Substitutions in a minibinder against flavodoxin

The target was a flavodoxin from the Bacteroidota/Chlorobiota group, a member of a family of small electron-transfer proteins.

Target sequence: MQKEMKTGIIYISKHGTTEKVARIIADKLHPNETQLINLNEEKIKDFETFDRIIIGGSVHMASVHKKTKKLCESHKNILLTKPLGLFLCCMEKDEKSIEQFENAFSEDLRKHATSTALLGYEYHLDKMNFFERALVKNISGVMKSISEIDYDAILRFTNELKEP

Starting minibinder, 79 residues: ELPAATLKLSPEETEELLRQIAEEFSEEQRSQIEKMERDEDGYLDVYTTGGLAYFDEEPLSMEEFLAIAREAKAAMDAQ

The site on the target included a polar stretch from I12 to T18, a segment from S58 to K66, and a helix from F130 to S140 with Y123 and M128 nearby. All structures and binding effects described here were predicted by computation, and none was measured. Each variant was built from the best design so far, called the reference, and compared with it.

The first variant, I68W, made the modelled interaction much weaker. In the binder's third helix, I68 had nestled among target F131, A134, L135 and N138. Tryptophan was probably too bulky for that space, although the variant gave no reliable pose in which to check this.

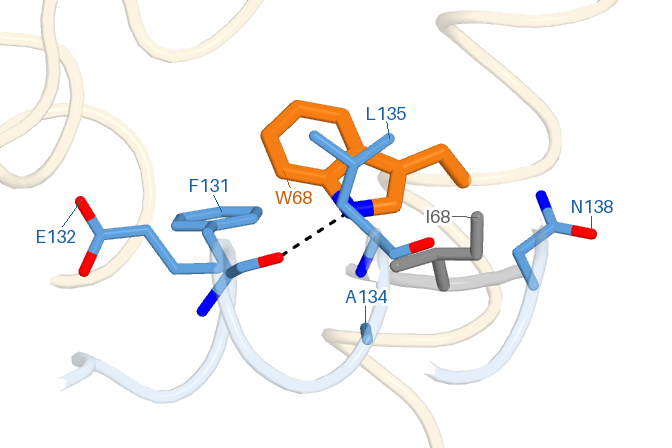
I68W near target F131, A134, L135 and N138, with the old side chain gray, the new one orange and target residues blue. Here and below, any dashes link polar atoms that lie close in one sampled model; some don't hold up in repeat predictions, and the text doesn't count them.

A5H with A69R was predicted to be strongly deleterious. Binder A5, in the first strand, had touched target L135, while A69, in the third helix, had touched target F131. Larger polar residues may have suited these hydrophobic neighbours poorly, but the complex could not be modelled with confidence, and neither substitution was tested alone.

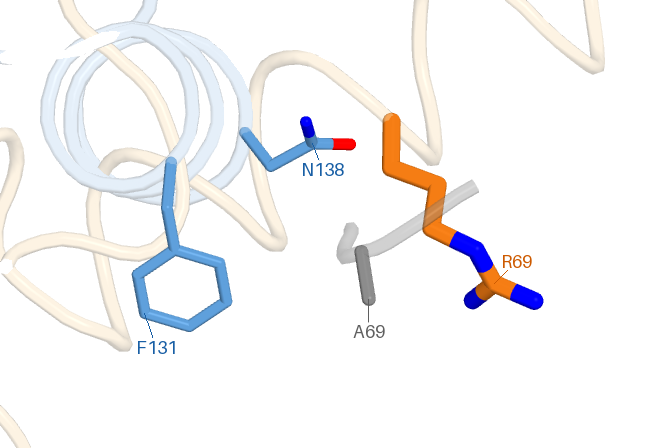
A69R, laid onto the earlier design's pose, beside target F131 and N138.

Combining G50S and D56F also weakened the modelled interaction greatly, leaving the binder's placement uncertain. Both lay in a binder loop, where the G50 backbone had hydrogen-bonded to target E132 and D56 had only grazed target H60, M61 and I139. The loop may have needed glycine's conformational freedom, though the phenylalanine could equally have been responsible.

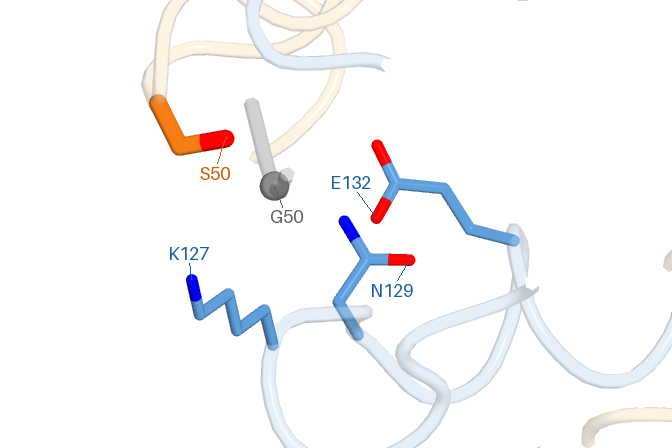
G50S, laid onto the earlier design's pose, with target K127, N129 and E132.

For F55Q with A69E, the prediction was strongly deleterious. The substitutions replaced a loop aromatic that had rested on target H60 and put a charge where alanine had met target F131. Either could have cost hydrophobic contact, but no dependable pose emerged.

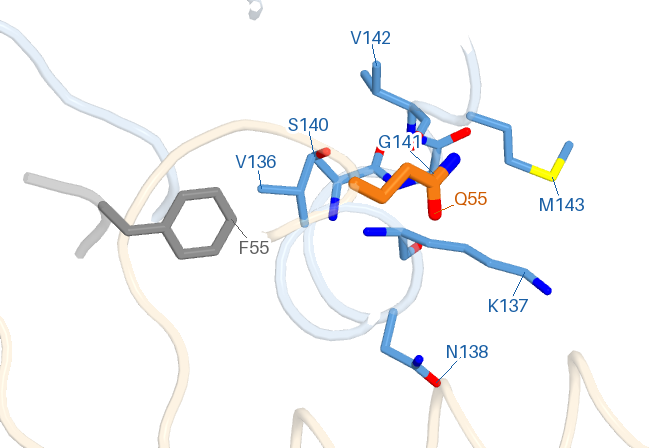
F55Q, laid onto the earlier design's pose, with target V136, K137, N138 and S140.

With F55E and E57D, the modelled interaction got stronger. Whereas binder F55 had leaned on target H60, E55 hydrogen-bonded to target S13, T18 and S58. Further along the loop, D57 lay against target K66, where E57 had lacked a steady partner. A cluster of hydroxyls suits a carboxylate, so E55 offered a plausible explanation, although the gain belonged to the pair. This variant became the reference.

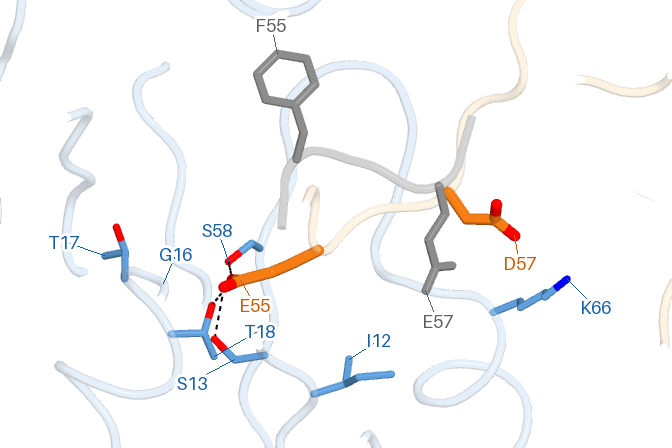
F55E and E57D with target S13, T18, S58 and K66, the old binder laid onto the new pose.

D56N was predicted to be deleterious. In the new reference, binder D56 hydrogen-bonded to the backbone of target H60 and M61, whereas asparagine only brushed target H60 and S63. Since the two side chains are nearly the same size, this target loop apparently preferred a charged acceptor for its backbone amides.

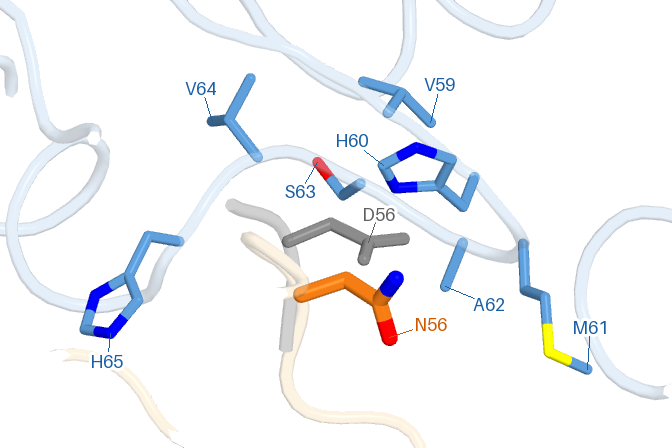
D56N beside the target loop from V59 to H65.

E55K together with D56R left the modelled interaction far weaker. The hydrogen bonds of both acids vanished, and the new side chains merely skimmed target I139 and A62, respectively. Lysine and arginine donate hydrogen bonds, so they presumably could not replace two acceptors.

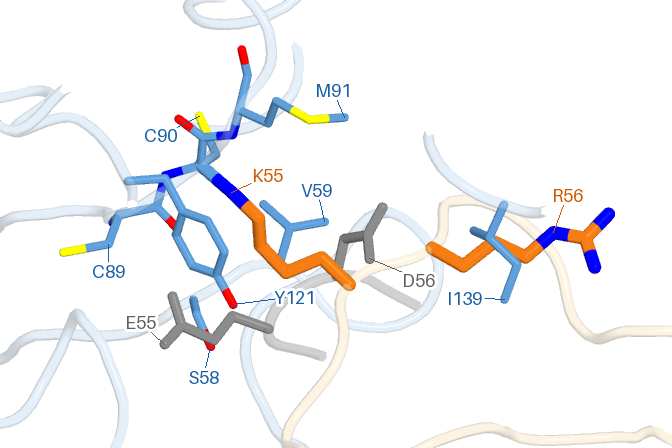
E55K and D56R with target S58, V59, Y121 and I139, the old binder laid onto the new pose.

The loop substitution L52F was predicted to be beneficial. Leucine had contacted target E132, L135 and V136. Phenylalanine kept these partners and the backbone hydrogen bond to E132, and also reached target Y123 and M128. The larger ring seemed to fill this mostly hydrophobic recess more completely. L52F joined F55E and E57D in the reference.

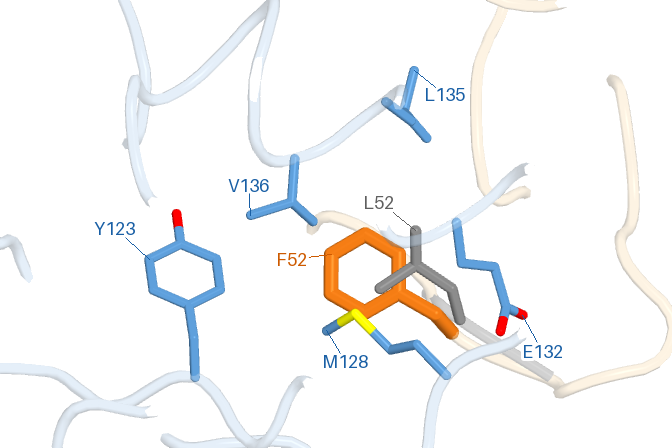
L52F among target Y123, M128, E132, L135 and V136.

When E1Y was paired with E55A, the modelled interaction became much weaker. At the binder's N terminus, tyrosine gave up a salt bridge to target K14 while gaining backbone hydrogen bonding to target N40. Binder A55 touched target S58 and V59 but could not bond to the hydroxyl cluster. The new contacts evidently did not make up for the two lost acids.

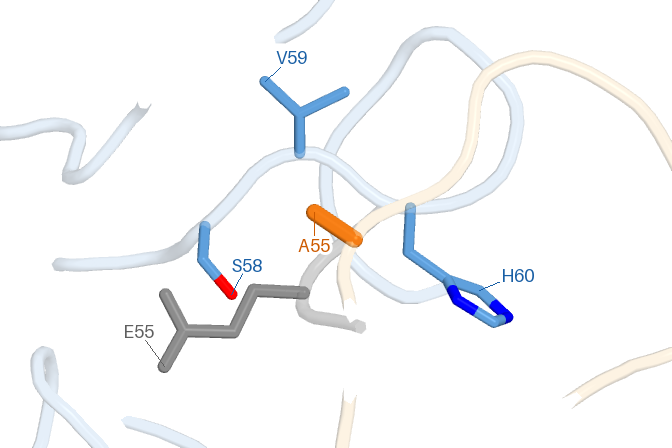
E55A with target S58, V59 and H60, the old binder laid onto the new pose.

F52Y with E71Q was predicted to be highly deleterious. Binder Y52 lost the contacts with target Y123 and L135, as did nearby binder Y54, suggesting that the added hydroxyl unsettled the loop. In the third helix, Q71 kept a hydrogen bond to target N138 but lost the salt bridge to target K137. The two costs could not be separated.

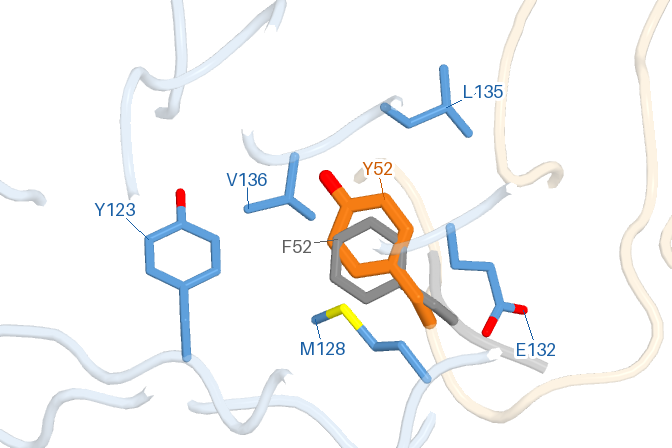
F52Y among target Y123, M128, E132, L135 and V136.

Q79H came out as neutral in the prediction. Both glutamine and histidine rested against target F130 from the binder's C terminus, so that contact appeared to tolerate either side chain.

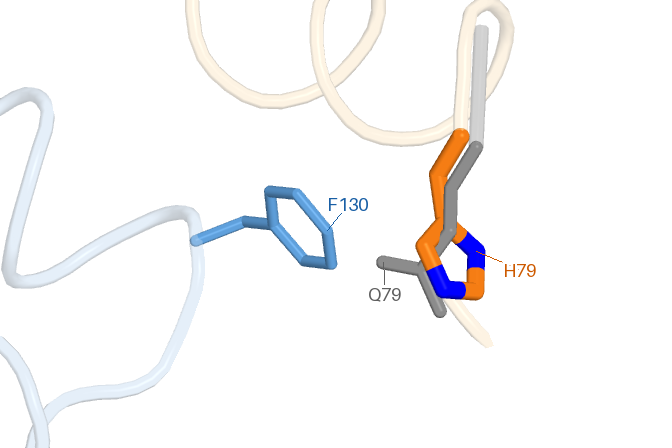
Q79H beside target F130.

Y54F left the modelled interaction essentially unchanged. This loop ring still met target H60, Y123, L135, V136 and I139, although the hydrogen bond to target S140 was gone. The ring probably mattered more than its hydroxyl. The reference kept both Y54 and Q79.

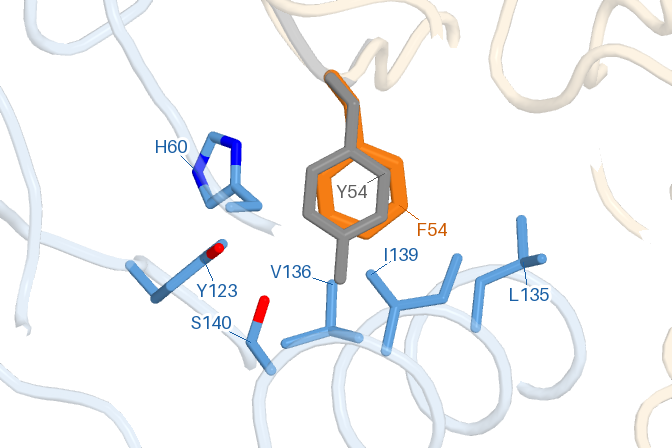
Y54F among target H60, Y123, L135, V136, I139 and S140.

A53D was predicted to be deleterious. Alanine had touched target K14, and aspartate added a hydrogen bond to that residue's backbone. However, binder F52 lost its backbone bond to target E132, and binder Y54 lost contact with target Y123. The new bond may have come at the price of displacing both loop neighbours.

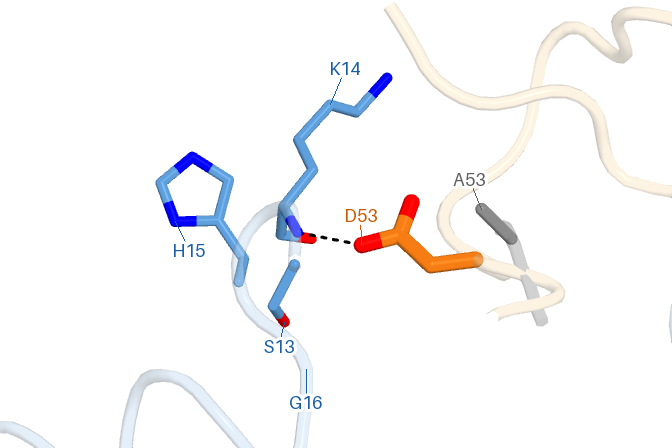
A53D beside target S13, K14, H15 and G16.

Shortening two side chains, through E55D and I68V, made the modelled interaction weaker. Binder D55 bonded to target T18, S58 and H60 but no longer to S13. V68 kept isoleucine's partners on the target helix, though binder A69 lost touch with target F131. Reduced reach at either position could have explained the result.

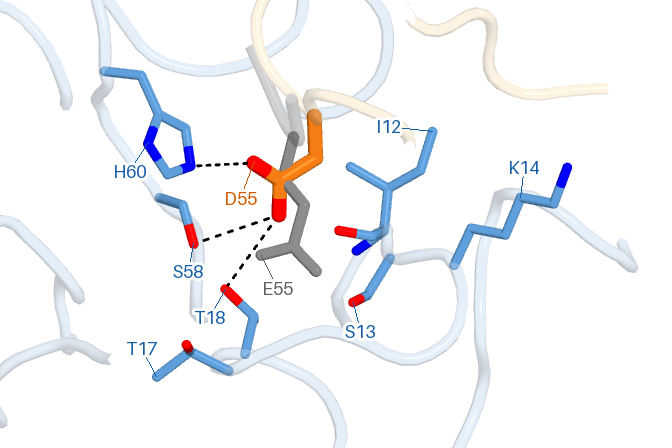
E55D with target S13, T17, T18, S58 and H60.

E1H with A5L had a deleterious predicted effect. Histidine stayed against target K14 without the salt bridge, while leucine in the first strand met target F131 and L135, where alanine had scarcely reached L135. The lost charge pairing may have outweighed the added packing, but neither substitution was isolated.

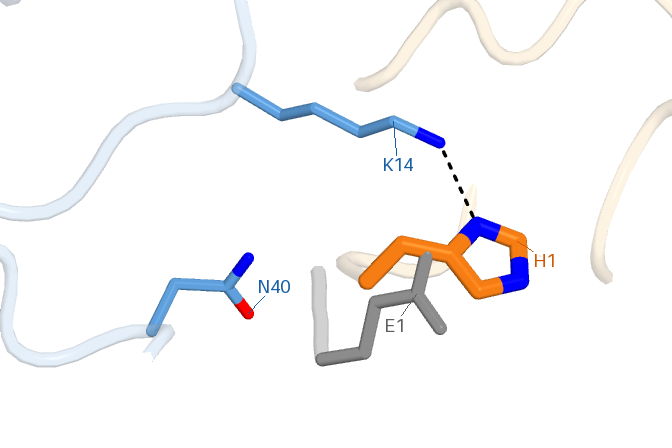
E1H near target K14 and N40.

The best design overall carried L52F, F55E and E57D. Its interface was predicted with confidence, and its modelled interaction was far stronger than that of the starting design.

Final sequence: ELPAATLKLSPEETEELLRQIAEEFSEEQRSQIEKMERDEDGYLDVYTTGGFAYEDDEPLSMEEFLAIAREAKAAMDAQ

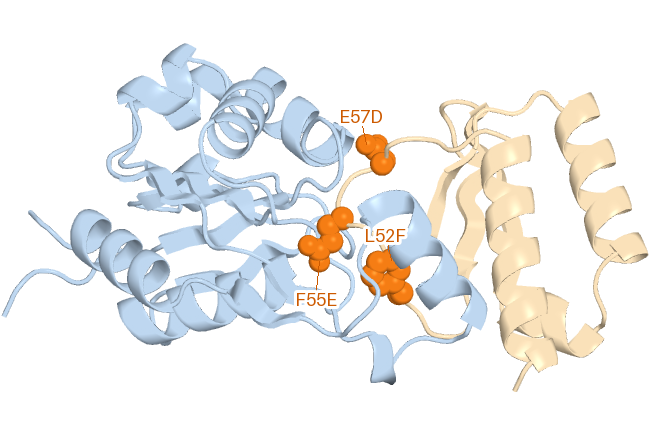
The whole final complex, with the target pale blue, the binder pale orange and side chains that differ from the start as orange spheres.

Against this target, the predictions favored a binder loop that combined aromatic packing with acidic hydrogen-bond acceptors. That meant phenylalanine at 52 and either tyrosine or phenylalanine at 54, facing target Y123, L135 and V136, with alanine between them. It also meant glutamate at 55 for the hydroxyls of target S13, T18 and S58, and aspartate at 56 for the backbone of target H60 and M61. Along the target helix, the favored binder kept isoleucine at 68 and alanine at 69, and its acids at 1 and 71 paired with target K14 and K137.

Single substitutions argued against a bulky ring at binder position 68, an acid at 53 and a neutral amide at 56. The evidence against reversing the loop's charges, shortening E55, adding a hydroxyl at 52, charging position 69 or removing the outer salt bridges came from paired substitutions, so those predicted preferences were less certain.